The target was the FCP1 homology domain of TIM50, a subunit of the mitochondrial inner membrane import translocase of Yarrowia lipolytica. Its site combined a largely polar stretch with exposed backbone and a helix bearing charged and aromatic side chains.

Target sequence: PYQRPLTLVIALDDLLVHQEWSREHGWRVAKRPGVDYFLGYLGQYYEIVLFSSQYMANCEKLIMKLDPYHAWFSHVLTREHTTYEDGKLVKDLSLMNRDMGKIIIIDPDTGCTMKQPENSIPIEPWKGTPGDKELVKLIPFLEWL

Starting antibody Fv: VH: QVQLQESGPGLVKPSETLSLTCTVSGFTHNLHLWHWVRQAPGKGLEWLGVIRRSGRTNYNTPFTSRLTISVDTSKNQFSLKLSSVTAADTAVYYCARSLLVYLSHWGQGTLVTVSS VL: EIVLTQSPDFQSVTPKEKVTITCRASQSVGYNLHWYQQKPDQSPKLLIKHIDELVSGIPSRFSGSGSGTDFTLTINSLEAEDAATYYCQQGFRLPVTFGQGTKLEIK

The two are predicted to dock like this:
């Protein structure tokens, strides 16, 4: 019973990356400090599932840049996998065919996690601030679980 | 609002087993960690161990042979048993909860005296 | 095991003055250093998490700083209600450890 890995469901936007559009530069994408270490290290212990609220067509190139060898994300879920409730797109973990006691979700948009708030780790959305340390701060806790 | 309350006998004889229960009311989270911490009179805080909702535990090294922490999720309770107690085990015992790696919510504490 | 050593063990201070309490870890704890206040006959109360993040409801006169192995709790203008024992705690590795405590009294 102890041998099955926990499933770590993580958002893309404002968790791993921050994207902004400007007329002068077009789309600019920043990667949150510590993302590569976070994903590479925790992948040894967790099944990591990327769950984005964007459509696949809008995020697939970015996902390939983050994980070019398909080494980190076991599965990629996108808006097509969300449900619509109370005016919000919801990431319903019960639909993932996994033991609910073994799923963790990290998503700065609390509206997306409303169906299972007891499975979510609180984190502030990242807006591109250099030197951000929030992903690194989570590593010891995720090791303790 | 989350509340934790310790309960159990306040007096335990030497060589017997100290047994306490922490009852949790209010919202609980599947990822909460449930801790026991004690404080001998006039002394500092001493972490005893932690249990997850799954039942998996970690104990502080000096207590690994004497300490058992357990959880009953149907009653929202977790428990402490410390065997073979001596006067050195006299302390206020706290239960506490963490979501991350800091103990955000504490019970009131209960004094357990080990005496003949 | 990560040992946390606080300094001073005891401090008697005048109201309105600035108070600093230090905590030194035997090895780096990253950002996982937290501070608690314990008033007589009360449970500990979390003041500051992750070195410098003030917990909701805690007065702004409290602040934290530091990195790696050396950390400081500061009370900018001490009030009588701040008389208490203060503990640092690391959450980097199990077992969880606390500093030995720093007792503050009001002159």
């Amino acid at each position: 019973p102890y041998q099955r890995p926990l499933t770590l469901v993580i958002a893309l936007d404002d968790l791993l990356v921050h994207q902004e559009w400007s007329r002068e530069h077009g789309w600019r994408v920043a990667k949150r400090p510590g993302v590569d270490y976070f994903l590479g290290y925790l992948g040894q212990y967790y099944e990591i599932v990327l769950f984005s609220s964007q459509y696949m067509a809008n995020c697939e190139k970015l996902i390939m840049k983050l994980d070019p060898y398909h080494a980190w994300f076991s599965h990629v879920l996108t808006r097509e996998h969300t449900t619509y409730e109370d005016g919000k797109l919801v990431k319903d973990l019960s639909l993932m065919n996994r033991d609910m006691g073994k799923i963790i979700i990290i998503d700065p948009d609390t509206g997306c996690t409303m169906k299972q708030p007891e499975n979510s780790i609180p984190i502030e959305p990242w807006k591109g601030t250099p030197g951000d340390k929030e992903l690194v701060k989570l590593i010891p806790f995720l090791e303790w679980l | 609002q989350v509340q934790l309350q310790e309960s159990g006998p306040g007096l335990v004889k030497p060589s017997e087993t100290l047994s306490l229960t922490c009852t949790v009311s209010g919202f609980t989270h599947n990822l909460h960690l449930w801790h026991w911490v004690r404080q001998a009179p006039g002394k500092g805080l001493e972490w005893l161990g932690v249990i997850r909702r799954s039942g998996r535990t970690n104990y502080n090294t000096p207590f690994t042979s004497r300490l058992t922490i357990s959880v009953d999720t149907s009653k929202n309770q977790f428990s402490l048993k410390l065997s073979s107690v001596t006067a050195a085990d006299t302390a206020v015992y706290y239960c506490a909860r963490s979501l991350l790696v800091y103990l955000s919510h504490w019970g009131q504490g209960t004094l357990v005296t080990v005496s003949s | 095991e990560i040992v946390l050593t606080q300094s001073p063990d005891f401090q008697s201070v005048t109201p309105k003055e600035k108070v600093t309490i230090t905590c030194r870890a035997s090895q780096s704890v990253g950002y996982n250093l937290h501070w608690y206040q314990q008033k007589p006959d009360q449970s500990p109360k979390l003041l500051i998490k992750h070195i410098d993040e003030l917990v909701s409801g805690i007065p702004s006169r409290f602040s934290g700083s530091g990195s790696g192995t050396d950390f400081t709790l500061t009370i900018n203008s001490l009030e009588a209600e701040d008389a208490a024992t203060y503990y640092c705690q690391q959450g980097f590795r199990l077992p969880v450890t606390f500093g030995q405590g720093t007792k503050l009294e009001i002159k």

All structures and outcomes here were computed, and none was measured. Numbering is sequential along each chain; binder residues are marked heavy or light, and unmarked residues are the target's.

Initially, heavy CDR1 lay along P117 to I121, while heavy CDR3 and light CDR3 gathered around P140, F141 and W144. Light E53 and light R93 formed salt bridges with K137 and E143, respectively. Each variant was made from the current lead, at first this design, and compared with it.

The first variant combined heavy L to F at position 33, heavy R to Y at position 56 and light H to W at position 50, and was predicted to be tolerated, without benefit. Both new heavy aromatics kept the old partners and added side-chain contact with L145, while light W50 still met K137. Heavy H29, however, lost hydrogen bonds to the P117 and E118 backbone, possibly offsetting the extra packing. The lead stayed.

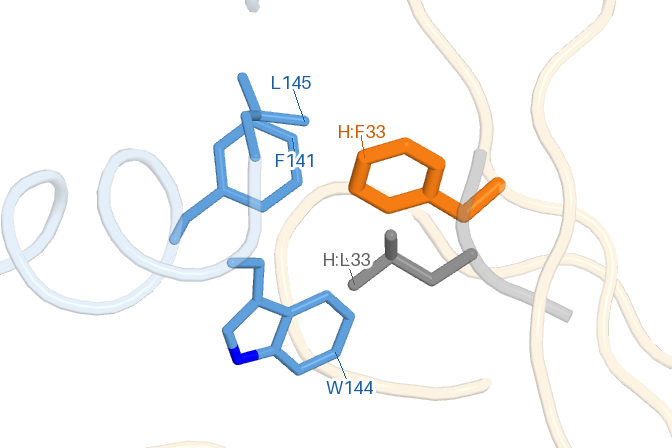
Heavy L to F at position 33, with the old side chain gray, the new one orange and target F141, W144 and L145 blue. Dashes in these pictures mark polar contacts in a single prediction; the description keeps to bonds found in a majority of the models.

Heavy L to A at position 31 left computed binding about level and was not kept. The leucine had rested against I104, N119 and I121, whereas the much smaller alanine touched L145, apparently an even trade of nonpolar contacts.

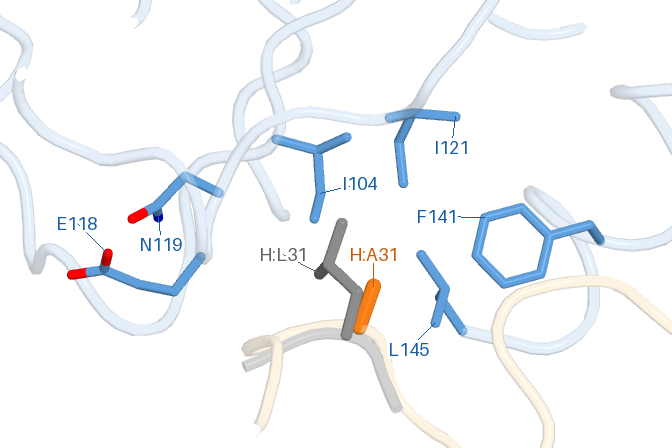
Heavy L to A at position 31, shown with I104, N119, I121 and L145.

With heavy L to G at position 100, light V to A at position 55 and light L to R at position 94, computed binding went up slightly, and this variant became the current lead. Heavy G100 only grazed F141, which the leucine had leaned on, but heavy L99 now reached that ring. Light position 55 had no lasting target contact in either form, and light R94 lay against W144 as the leucine had. This comparison alone could not apportion the gain.

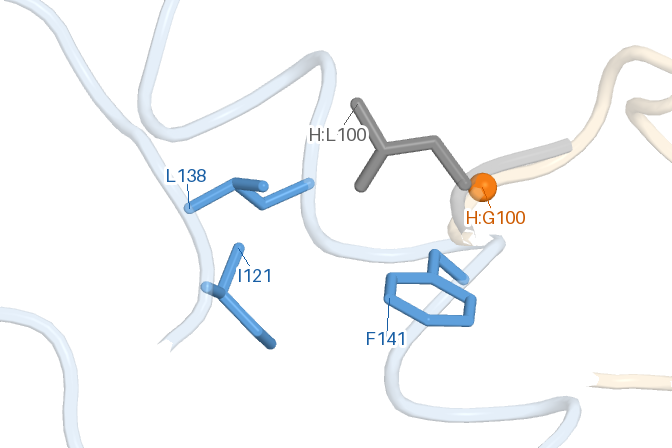
Heavy L to G at position 100 near I121, L138 and F141.

Heavy H to N at position 29 with heavy N to K at position 30 was predicted to be neutral, leaving the lead in place. Heavy N29 reproduced the histidine's hydrogen bonds to the backbone of P117, E118 and S120. Heavy K30 gave up the bond to N119 but retained the backbone pairing with E118, which needs no particular side chain.

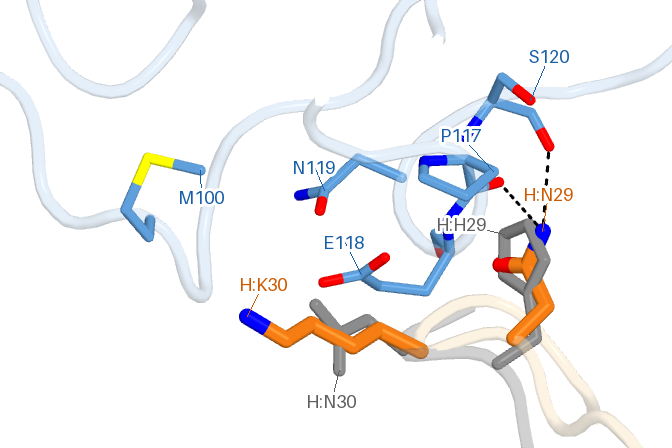
Heavy H to N at position 29 and N to K at position 30 beside P117 to S120.

Heavy N to T at position 30 with heavy R to Y at position 52 was predicted to be severely damaging and was discarded. Heavy position 30 lost its bonds to E118 and N119 and met P122 instead, while heavy L31 paired with the backbone of P117 and S120. Heavy Y52 preserved the bond to the W144 backbone and added contact with L145. The shifted loop, perhaps disturbed by threonine's branching near the backbone, was a plausible cause, although neither substitution was tested alone.

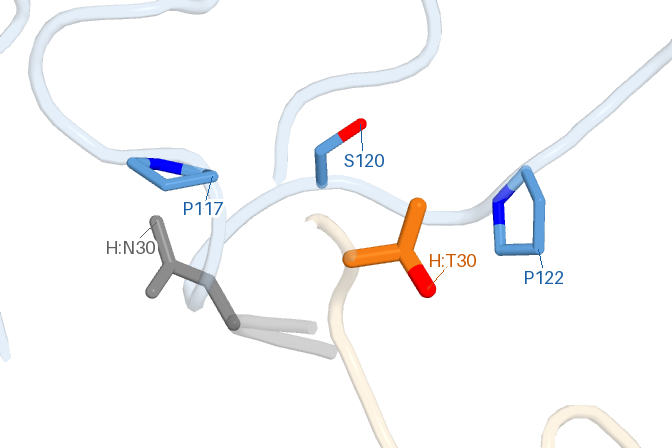
Heavy N to T at position 30 near P117, S120 and P122, with the old binder overlaid on the new pose.

After light Y to E at position 31 and light R to Y at position 94, computed binding hardly moved, and neither was retained. Light E31 exchanged the tyrosine's contact with V136 for a salt bridge to K133, while light Y94 took the arginine's place against W144.

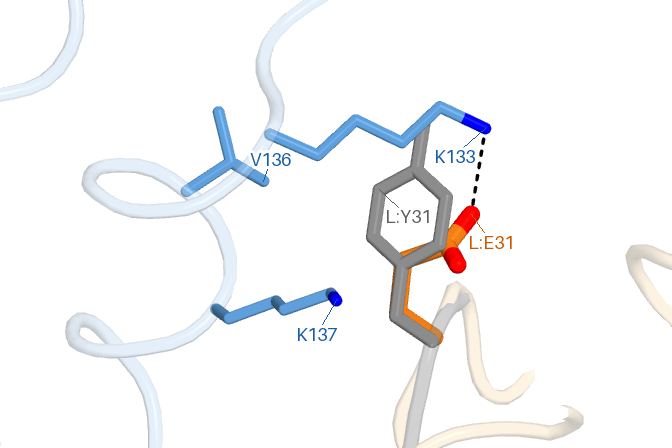
Light Y to E at position 31 alongside K133, V136 and K137.

Another variant joined heavy H to N at position 29, heavy N to S at position 30 and light R to G at position 94; it was predicted to be tolerated but did not replace the lead. The heavy loop lost bonds to P117 and N119 yet still held the E118 and S120 backbone. Light G94 nearly let go of W144, and heavy W47 and V50 came into contact with it, perhaps compensating.

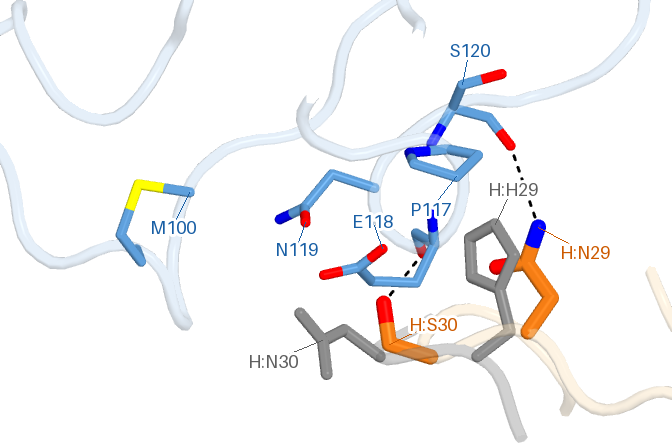
Heavy H to N at position 29 and N to S at position 30 beside P117 to S120.

Heavy H to N at position 29 with heavy L to A at position 31 was predicted to be advantageous, and both were carried forward. Heavy N29 kept the bonds to the E118 and S120 backbone, though not to P117. Heavy A31 left I104 and N119 to sit against I121 and L145, and heavy F27 settled onto P117 and E118. Since the alanine had been neutral in the starting design, its value may have depended on a smaller neighbour or on the other substitutions already present.

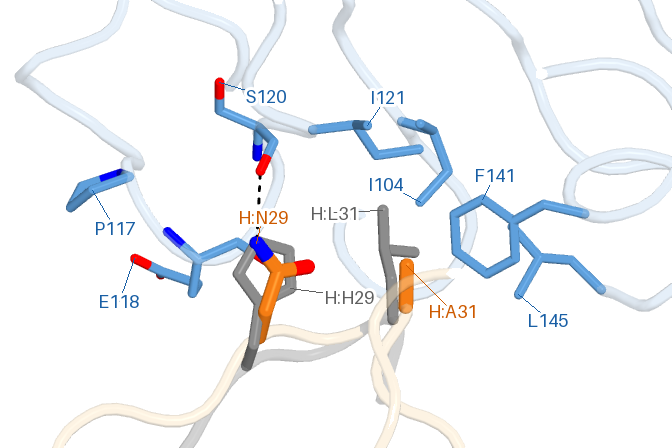
Heavy H to N at position 29 and L to A at position 31, with E118, S120, I121 and L145.

On changing light V to M at position 96, computed binding went up, giving a new lead. Both side chains touched W144, but with methionine, heavy W47 also met the tryptophan and the backbone of light G91 hydrogen-bonded to it. The longer, flexible side chain probably completed a pocket between the two chains.

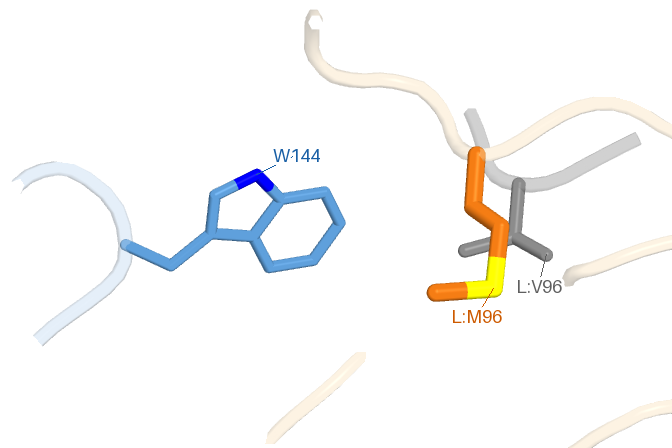
Light V to M at position 96 next to W144.

Light Y to E at position 31, now alone, made no appreciable difference to computed binding and was dropped. The K133 salt bridge formed again, but contact with V136 disappeared, as did that between light N32 and P140. Exposed salt bridges often repay little more than the cost of displacing water.

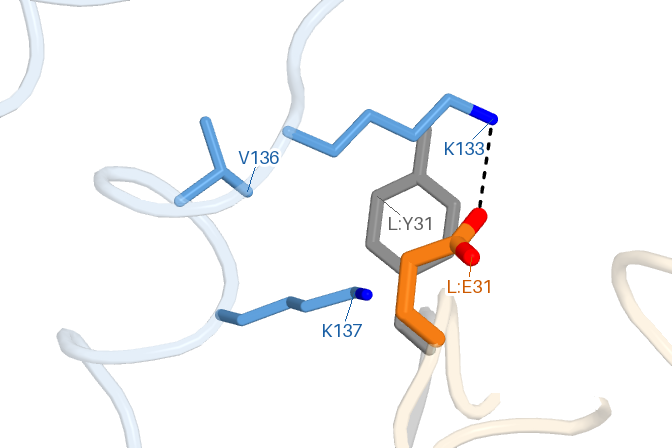
Light Y to E at position 31 facing K133, V136 and K137.

Light Y to I at position 31 was predicted to be tolerated, with no change of lead. Isoleucine stayed against K133 and K137 but no longer reached V136, suggesting that neither a ring nor a charge was essential here.

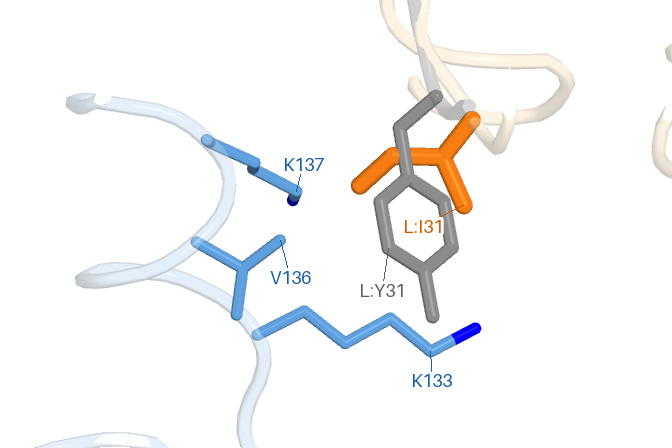
Light Y to I at position 31 with K133, V136 and K137.

Together, heavy N to K at position 30, light N to S at position 32 and light G to A at position 91 left computed binding much the same and were not adopted. Heavy K30 maintained the E118 backbone pairing and reached G101. Light S32 lost touch with P140, whereas light A91 added nonpolar contact with W144 while keeping its backbone bond.

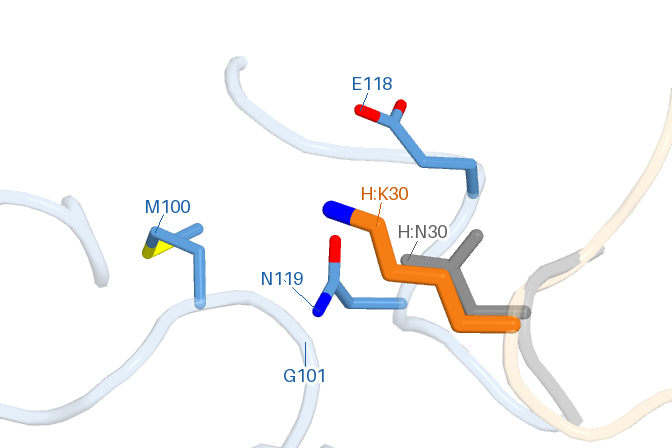
Heavy N to K at position 30 among M100, G101, E118 and N119.

Reverting heavy N to H at position 29, heavy A to L at position 31 and light R to L at position 94 was predicted to be slightly damaging, so the lead stood. Heavy H29 regained bonds to the P117 and E118 backbone, heavy L31 returned to I104 and N119, and light L94 still met W144. However, heavy positions 31 and 33 lost L145 and heavy W47 lost W144, which may have outweighed the recovered contacts.

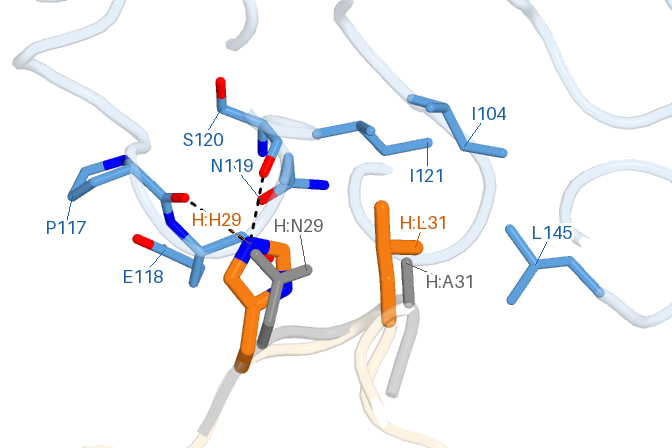
Heavy N to H at position 29 and A to L at position 31, with I104, P117 to I121 and L145.

With the reversion of heavy G to L at position 100, computed binding went down, and glycine was retained. Leucine restored fuller contact with F141, but heavy L33 lost F141 and L145, and heavy A31 exchanged I121 for F141. Bulk here seemed to disrupt the packing of nearby residues.

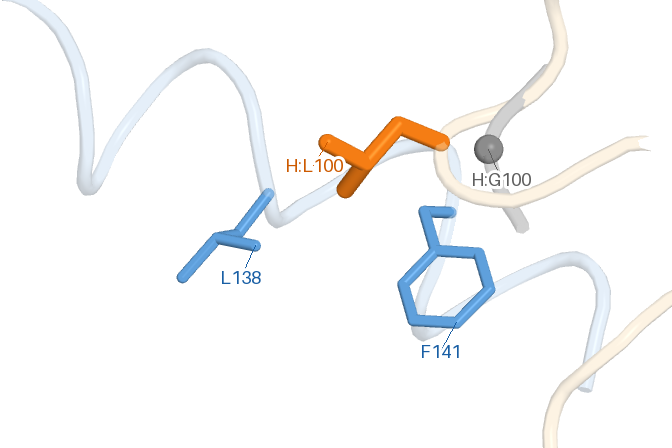
Heavy G to L at position 100 beside L138 and F141.

The best design carried heavy N29, A31 and G100 with light A55, R94 and M96, and its predicted binding was far better than that of the start.

Final sequence: VH: QVQLQESGPGLVKPSETLSLTCTVSGFTNNAHLWHWVRQAPGKGLEWLGVIRRSGRTNYNTPFTSRLTISVDTSKNQFSLKLSSVTAADTAVYYCARSLGVYLSHWGQGTLVTVSS VL: EIVLTQSPDFQSVTPKEKVTITCRASQSVGYNLHWYQQKPDQSPKLLIKHIDELASGIPSRFSGSGSGTDFTLTINSLEAEDAATYYCQQGFRRPMTFGQGTKLEIK

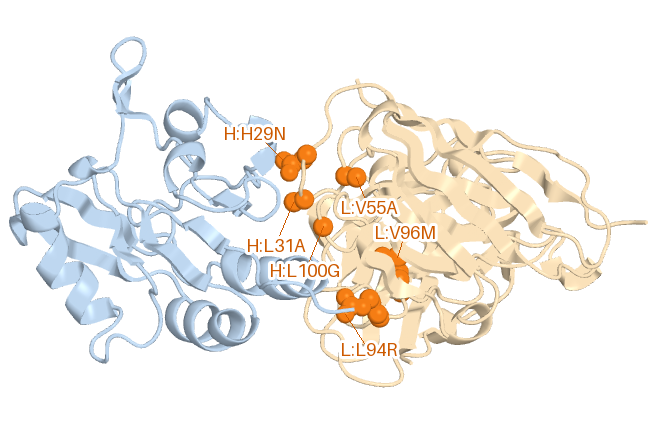
The final complex, with the target pale blue, the binder pale orange and side chains that differ from the start as orange spheres.

Overall, the predictions favored enclosing W144 with a long nonpolar side chain at light position 96, supported by heavy L33, W47 and V101. They favored glycine over leucine at heavy position 100, near F141, and a compact polar residue at heavy position 29 paired with alanine at 31, keeping the loop bonded to the E118 and S120 backbone. The salt bridges from light E53 and R93 persisted but were never varied, and light positions 31 and 94 accepted diverse side chains. Extra aromatics or a charge aimed at K133 brought no evident gain. Heavy position 30 accepted asparagine, lysine or serine, all of which preserved the E118 pairing; the combination most clearly to avoid was threonine there with tyrosine at heavy position 52.